Biochemist: The target is a heme-binding protein from Chloroflexota.

Target sequence: MEEIMSISLEQAQTAIAASIKKSNELGVKVAIAVLDDRAQIVAIARMDDANFQFLPEAAQGKAMATVLWNGATSGALTERSSMPIFAAVNQMYGGKVIYQQGAVPIMQSGKLVGAIGAGGAASQVDEDIAQAGADAISN

Starting minibinder: EEELAEEISKLVREFLASSDKDSKDEFHEAFKEFIKKVLEADDDEDEEPAMEEFFRALLELRRRRRQ

Here is the predicted structure of the unmutated complex.
């Protein structure tokens, strides 16, 4: 199978399904976003009854942080995110970046191919849900 | 500082809105180098030099495309 430099739609759908399965096992309802290595949305989903406003946007923003910052989890960026350069990068990308725990990189063949984020549960639970999705398509 | 960030943001949006694949590829490579330099620096005032270097790189990329 040829190597892919970025996440395909089929892969994004597989990752989201795995994250939804994990979310159901944990008894929470979330939104999940899969972004490619250019920080573009590949797929985004909001589970039924994930009713807080802006959950898809939160999942997207966390995954953007991960892609833009070379694969750092969005939670690992939180402490440093008070530095002005982090706000500047956010401004470059339209103010949508969210430096809060809940997104992880997707790595394939040693390369950052995208990121997946979740929003709607406790921060570590969001990250665990995102990680389940990333694990389903990582290699 | 804020003024440099705003100027860079205008250029970033220009490159991101481009339909030209080569232009977007060159932009993304420049952006990755910029982030690498920020990540290699400590939490000090070195961020402005990285931003100025990125700005100059984007201006050069735009100049080459006009030729």
């Amino acid at each position: 199978m040829e190597e892919i430099m970025s996440i395909s739609l089929e892969q994004a759908q597989t990752a989201i399904a795995a994250s939804i399965k994990k979310s159901n096992e944990l008894g929470v309802k979330v939104a999940i976003a899969v972004l490619d290595d250019r920080a573009q949305i590949v797929a985004i989903a909001r589970m039924d009854d994930a009713n807080f406003q802006f959950l898809p946007e939160a999942a997207q923003g966390k995954a953007m942080a991960t892609v833009l910052w070379n694969g750092a989890t969005s939670g690992a960026l939180t402490e440093r995110s008070s530095m002005p350069i982090f706000a500047a990068v956010n401004q470059m990308y339209g103010g949508k970046v969210i430096y809060q725990q809940g997104a992880v990189p997707i790595m394939q063949s040693g390369k950052l191919v995208g990121a997946i984020g979740a929003g709607g549960a406790a921060s570590q639970v969001d990250e665990d849900i995102a990680q389940a999705g990333a694990d389903a398509i990582s290699n | 500082e804020e003024e440099l960030a705003e100027e860079i943001s205008k250029l970033v949006r220009e490159f991101l809105a481009s339909s030209d694949k080569d232009s977007k590829d060159e932009f993304h490579e420049a952006f990755k180098e910029f982030i690498k330099k920020v990540l290699e620096a400590d939490d000090d005032e070195d961020e402005e030099p990285a931003m100025e270097e990125f700005f100059r790189a984007l201006l050069e990329l735009r100049r080459r495309r006009r030729q």

The structures and outcomes here are computed predictions, not laboratory measurements.

What happens with lysine in place of the binder's Glu6, leucine in place of Phe31 and methionine in place of Leu39?

Structural biologist: Predicted binding is greatly reduced. Phe31, in the second helix, lies against target Leu68 and Tyr93, while the smaller leucine reaches only Tyr93. The other positions keep their contacts, so lost hydrophobic coverage is a plausible cause, though unproven.

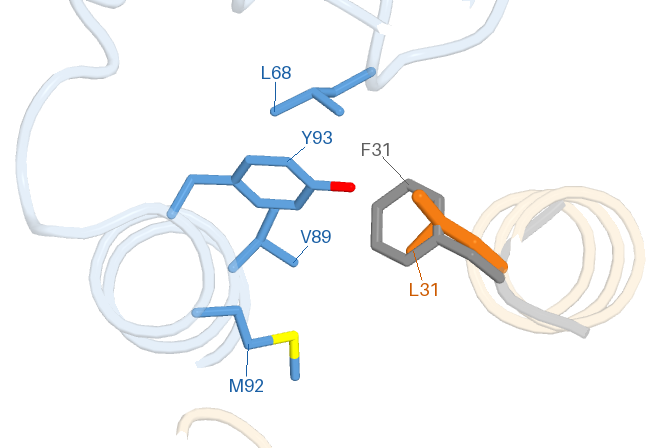
Leucine in place of Phe31 near target Leu68 and Tyr93, with the old side chain gray, the new orange and target residues blue. The close-ups each come from a single predicted structure, whose polar contacts are dashed; only those that persist from model to model count as bonds in the text.

Biochemist: And threonine in place of Ala5?

Structural biologist: That improves predicted binding, giving a new working design. In the first helix, alanine only grazes target Ala88 and Gln91, whereas threonine rests against both, probably filling a small gap. Binder Met51 also gains target Met92, although Ser9 loses its packing with Gln91.

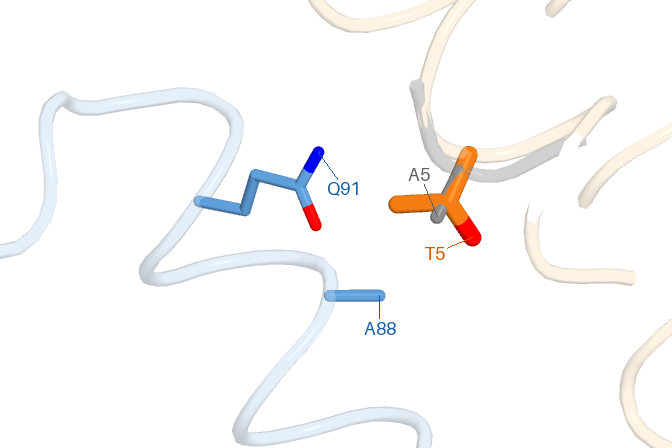
Threonine in place of Ala5, beside target Ala88 and Gln91.

Biochemist: Tyrosine in place of Lys24?

Structural biologist: Predicted binding is sharply reduced. Lysine skims target Arg38 and Gln40; tyrosine presses against both and hydrogen-bonds to Arg38's backbone. However, binder Thr5 loses target Gln91, so accommodating the ring may disturb the fit elsewhere.

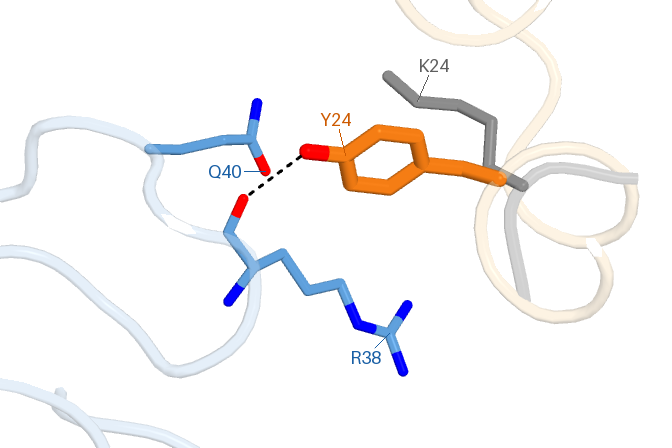
Tyrosine in place of Lys24, beside target Arg38 and Gln40.

Biochemist: Aspartate in place of Glu6?

Structural biologist: Predicted binding is essentially unchanged, so glutamate stays. In the working design it hydrogen-bonds to target Gln91, and the shorter acid does likewise.

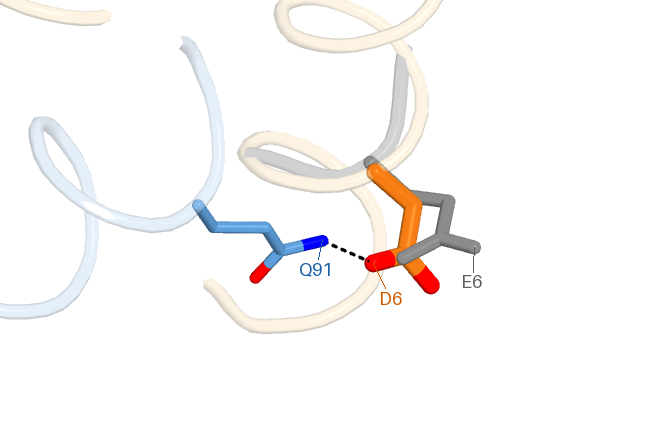
Aspartate in place of Glu6, beside target Gln91.

Biochemist: What about phenylalanine in place of Glu6, alanine in place of Leu16 and proline in place of Asp43?

Structural biologist: Together they leave predicted binding much reduced. Phenylalanine cannot hydrogen-bond to target Gln91, alanine gives up leucine's contact with target Tyr93, and proline removes a loop's salt bridge to target Arg80. Their individual costs cannot be separated.

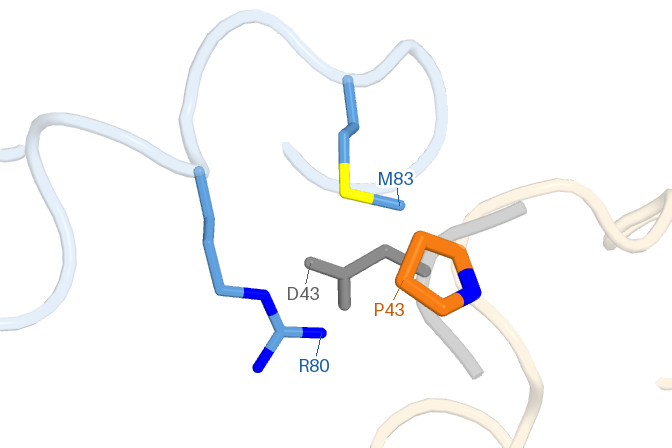
Proline in place of Asp43, near target Arg80 and Met83.

Biochemist: Isoleucine in place of Phe27, methionine in place of Leu39 and tyrosine in place of Phe54?

Structural biologist: Predicted binding is reduced substantially. Position 27 loses a glancing contact with target Tyr93, while Met39 still meets target Trp69 and Tyr54 still brushes target Met92. Elsewhere, binder Val12 and Met51 lose Met92, and Leu16 loses Tyr93, suggesting that the helices sit differently.

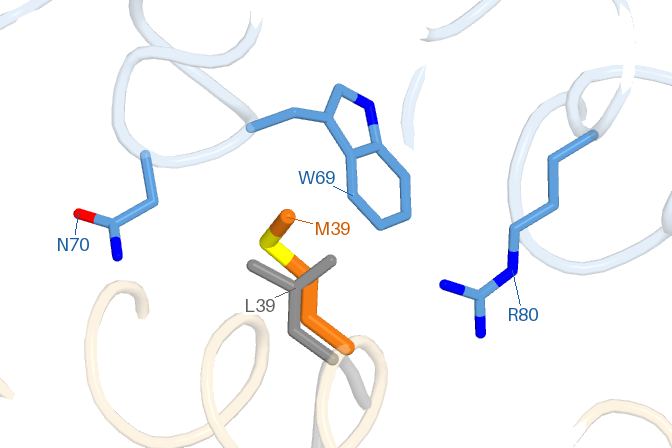
Methionine in place of Leu39, near target Trp69, Asn70 and Arg80.

Biochemist: Glutamate in place of Asp43, tyrosine in place of Glu47 and leucine in place of Phe54?

Structural biologist: These leave predicted binding about the same, and none is kept. The salt bridge to target Arg80 goes, and binder positions 34 and 54 lose target Met92. Tyr47, in the third helix, covers target Met83 as well as Ile85, which may compensate.

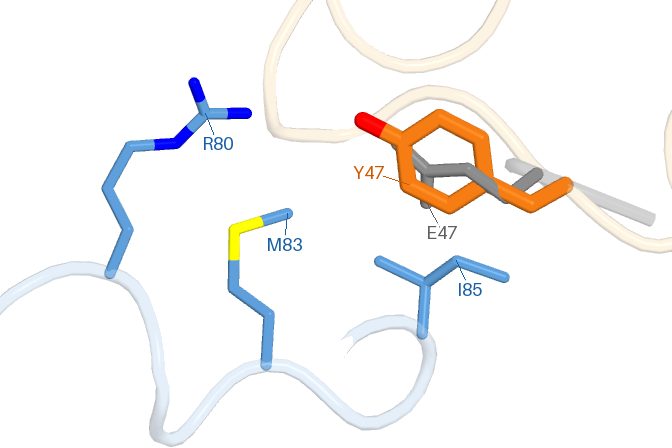
Tyrosine in place of Glu47, near target Arg80, Met83 and Ile85.

Biochemist: Valine in place of Phe31, phenylalanine in place of Val38 and glutamine in place of Glu47?

Structural biologist: Predicted binding is heavily reduced, and no reliable placement emerges. Phe31 had covered target Leu68, Val89 and Tyr93, Val38 had met Trp69 and Ile85, and Glu47 had met Ile85. Shrinking one hydrophobic residue while enlarging another could spoil the match in shape.

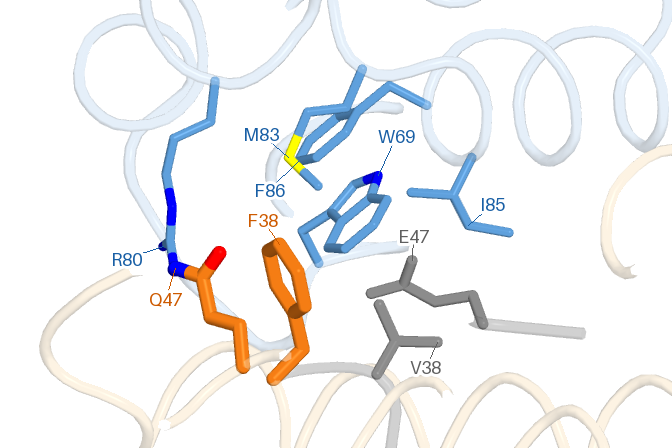
Phenylalanine in place of Val38 and glutamine in place of Glu47, near target Trp69, Met83 and Ile85.

Biochemist: Alanine in place of Glu6?

Structural biologist: There is no appreciable change in predicted binding, and the working design stands. Alanine forfeits the hydrogen bond to target Gln91, so that bond appears dispensable.

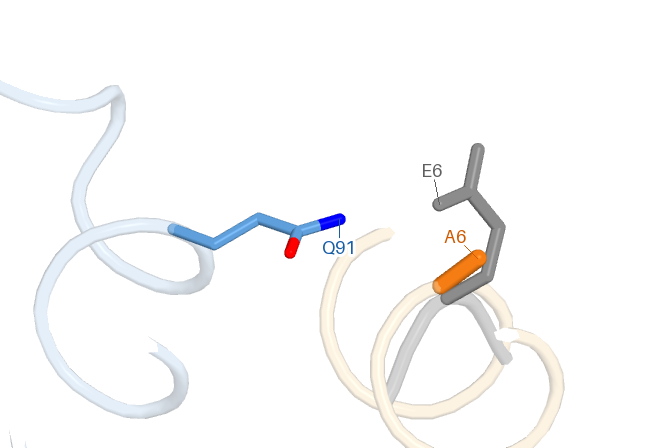
Alanine in place of Glu6, beside target Gln91.

Biochemist: Asparagine in place of Glu6, threonine in place of Ser9 and lysine in place of Ser19?

Structural biologist: Predicted binding is improved, and this becomes the working design. Asn6 preserves the hydrogen bond to target Gln91. Where serine only brushed target Gln91 and Met92, Thr9 nestles against both and hydrogen-bonds to Gln91. Position 19, in a loop, has no lasting target contact either way. Threonine's extra methyl may help, but no design isolates it.

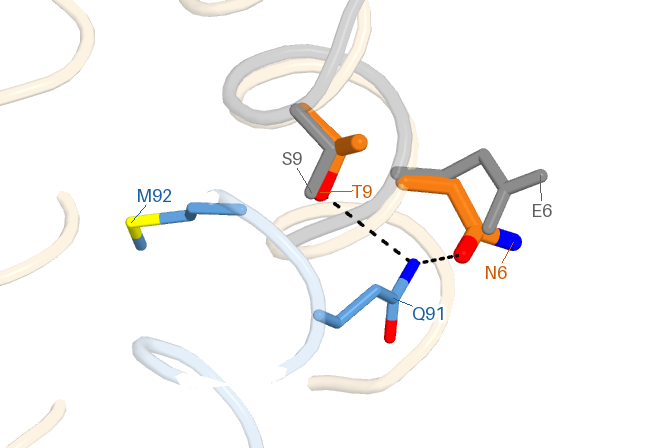
Threonine in place of Ser9 and asparagine in place of Glu6, near target Gln91 and Met92.

Biochemist: Alanine in place of Glu45, aspartate in place of Ala57 and glutamine in place of Leu59?

Structural biologist: Predicted binding stays roughly level, so these are dropped. None of these positions engages the target consistently, before or after, though binder Glu47 gains a hydrogen bond to target Ile85's backbone.

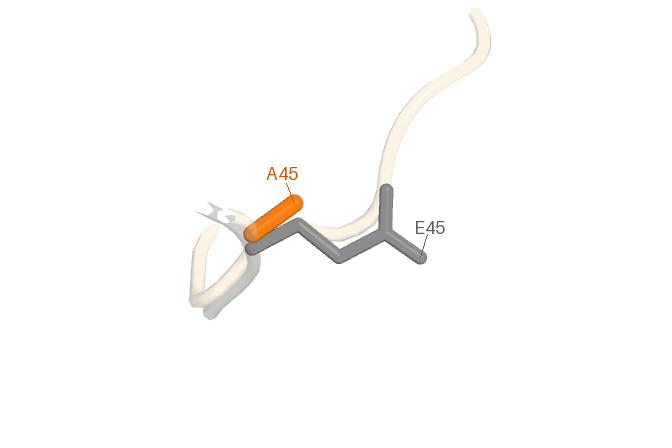
Alanine in place of Glu45, with no target residue close enough to draw.

Biochemist: Phenylalanine in place of Thr5, and tryptophan in place of both Asp25 and Phe34?

Structural biologist: The result is greatly reduced predicted binding. Trp34 retains target Ile85, Val89 and Met92, but Trp25 cannot keep aspartate's salt bridge to target Arg38. Binder positions 5, 6 and 9 all lose their hold on target Gln91, perhaps because the added bulk displaces the first helix.

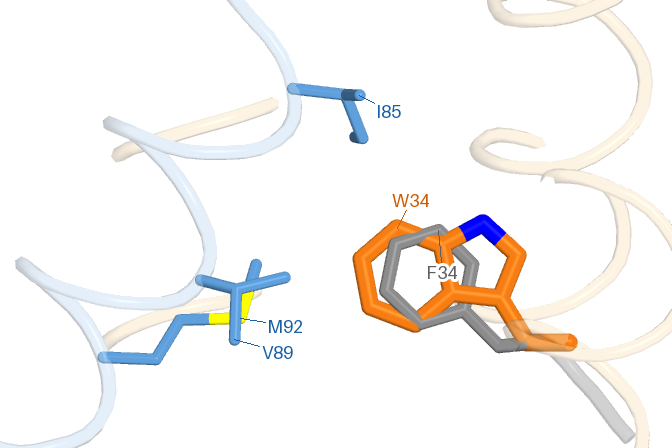
Tryptophan in place of Phe34, near target Ile85, Val89 and Met92.

Biochemist: Glycine in place of both Phe31 and Leu39, with glutamate in place of Asp43?

Structural biologist: Predicted binding is severely reduced, with no trustworthy arrangement of the complex. The glycines remove side chains that covered target Leu68, Tyr93 and Trp69, and may loosen the second helix. Whether Glu43 keeps aspartate's bridge to target Arg80 is unknown.

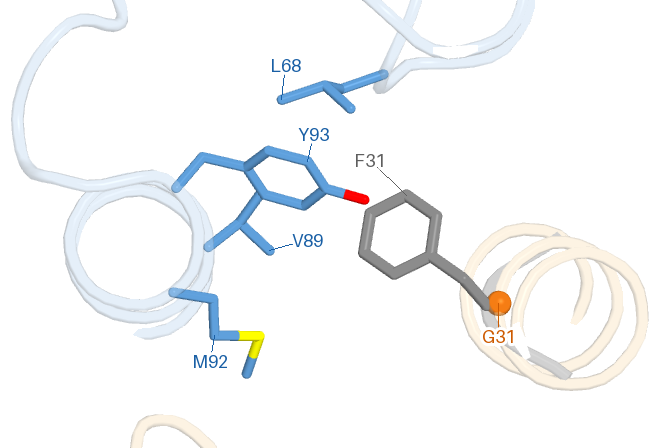
Glycine in place of Phe31, laid onto the earlier design's pose, near target Leu68 and Tyr93.

Biochemist: Glycine in place of Glu1, methionine in place of Thr5 and proline in place of Leu16?

Structural biologist: They reduce predicted binding by a wide margin. Position 1 stays clear of the target. Met5 keeps target Ala88 but loses Gln91, as do the hydrogen bonds from binder Asn6 and Thr9. Pro16 loses target Tyr93 and, lacking a backbone NH, may disrupt the first helix.

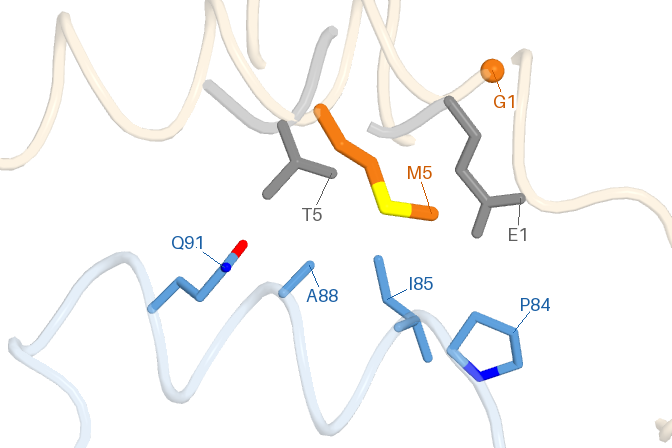
Methionine in place of Thr5 and glycine in place of Glu1, near target Ala88 and Gln91.

Biochemist: Tyrosine in place of Lys24, glutamate in place of Asp25 and glycine in place of Phe31?

Structural biologist: Predicted binding is much reduced, and the binder docks differently. Tyr24 lies against target Asp37 and Arg38, Glu25 trades the Arg38 salt bridge for contact with target Met5, and Gly31 merely skims target Asn70. Losing the ring that covered target Leu68 and Tyr93 may permit the shift, though Tyr24 was also unfavorable alone.

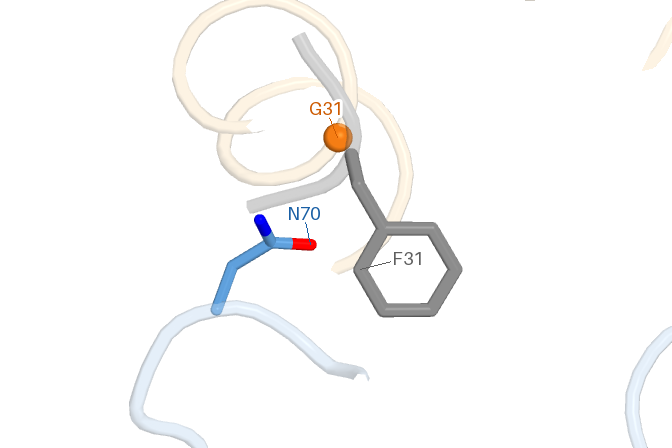
Glycine in place of Phe31, with the old binder laid onto the new pose, near target Asn70.

Biochemist: Lysine in place of Glu33, histidine in place of Glu47 and isoleucine in place of Ala50?

Structural biologist: This set improves predicted binding and is kept. His47 meets target Ile85 as glutamate did, positions 33 and 50 remain without persistent target contacts, and binder Thr9 loses its hydrogen bond to target Gln91. The contacts do not explain the gain.

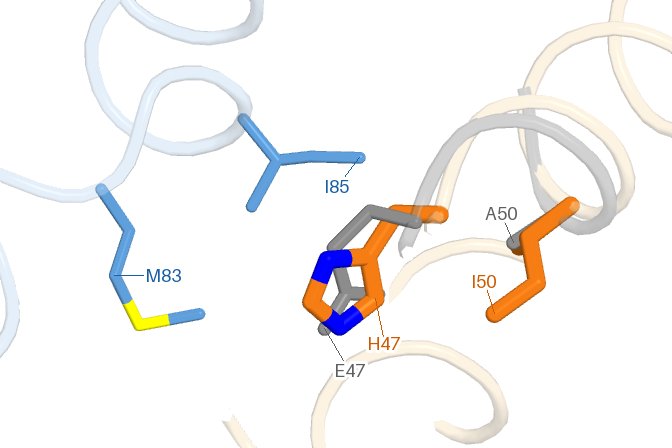
Histidine in place of Glu47 and isoleucine in place of Ala50, near target Met83 and Ile85.

Biochemist: Which design is best overall?

Structural biologist: That last one, carrying Thr5, Asn6, Thr9, Lys19, Lys33, His47 and Ile50. Its interface is modelled with confidence, and predicted binding is greatly improved over the start.

Final sequence: EEELTNEITKLVREFLASKDKDSKDEFHEAFKKFIKKVLEADDDEDHEPIMEEFFRALLELRRRRRQ

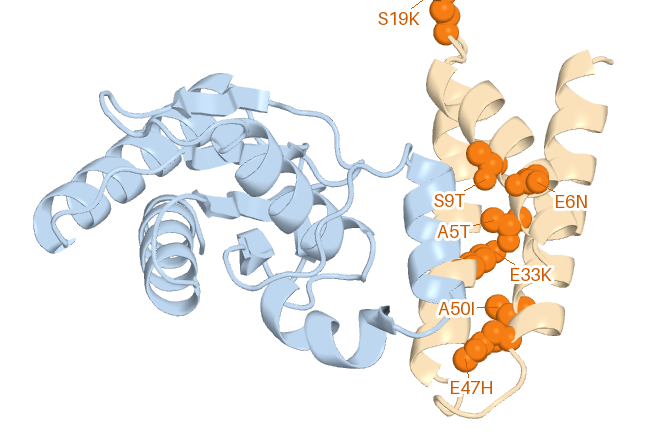
The final complex, with the target pale blue, the binder pale orange and side chains that differ from the start as orange spheres.

Biochemist: So what does this target want from a binder?

Structural biologist: The predictions favor a fitted hydrophobic face. Binder Phe31 and Leu16 cover target Tyr93, with Phe31 also reaching Leu68. Binder Ile35, Val38 and Leu39 meet target Trp69, while Ile8, Val12, Phe34, Met51 and Phe54 gather around target Met92. Binder Phe34, Val38, His47 and Met51 cover target Ile85.

Beside target Gln91, they favor compact threonine at binder position 5 and probably 9, while position 6 tolerates several residues. Binder Asp25 and Asp43 pair with target Arg38 and Arg80, although the latter bridge can be lost without a net penalty.

They disfavor tyrosine at binder position 24 and, on evidence from combined mutations only, shrinking Phe31, replacing Leu16 or Leu39, and putting bulky side chains at position 5.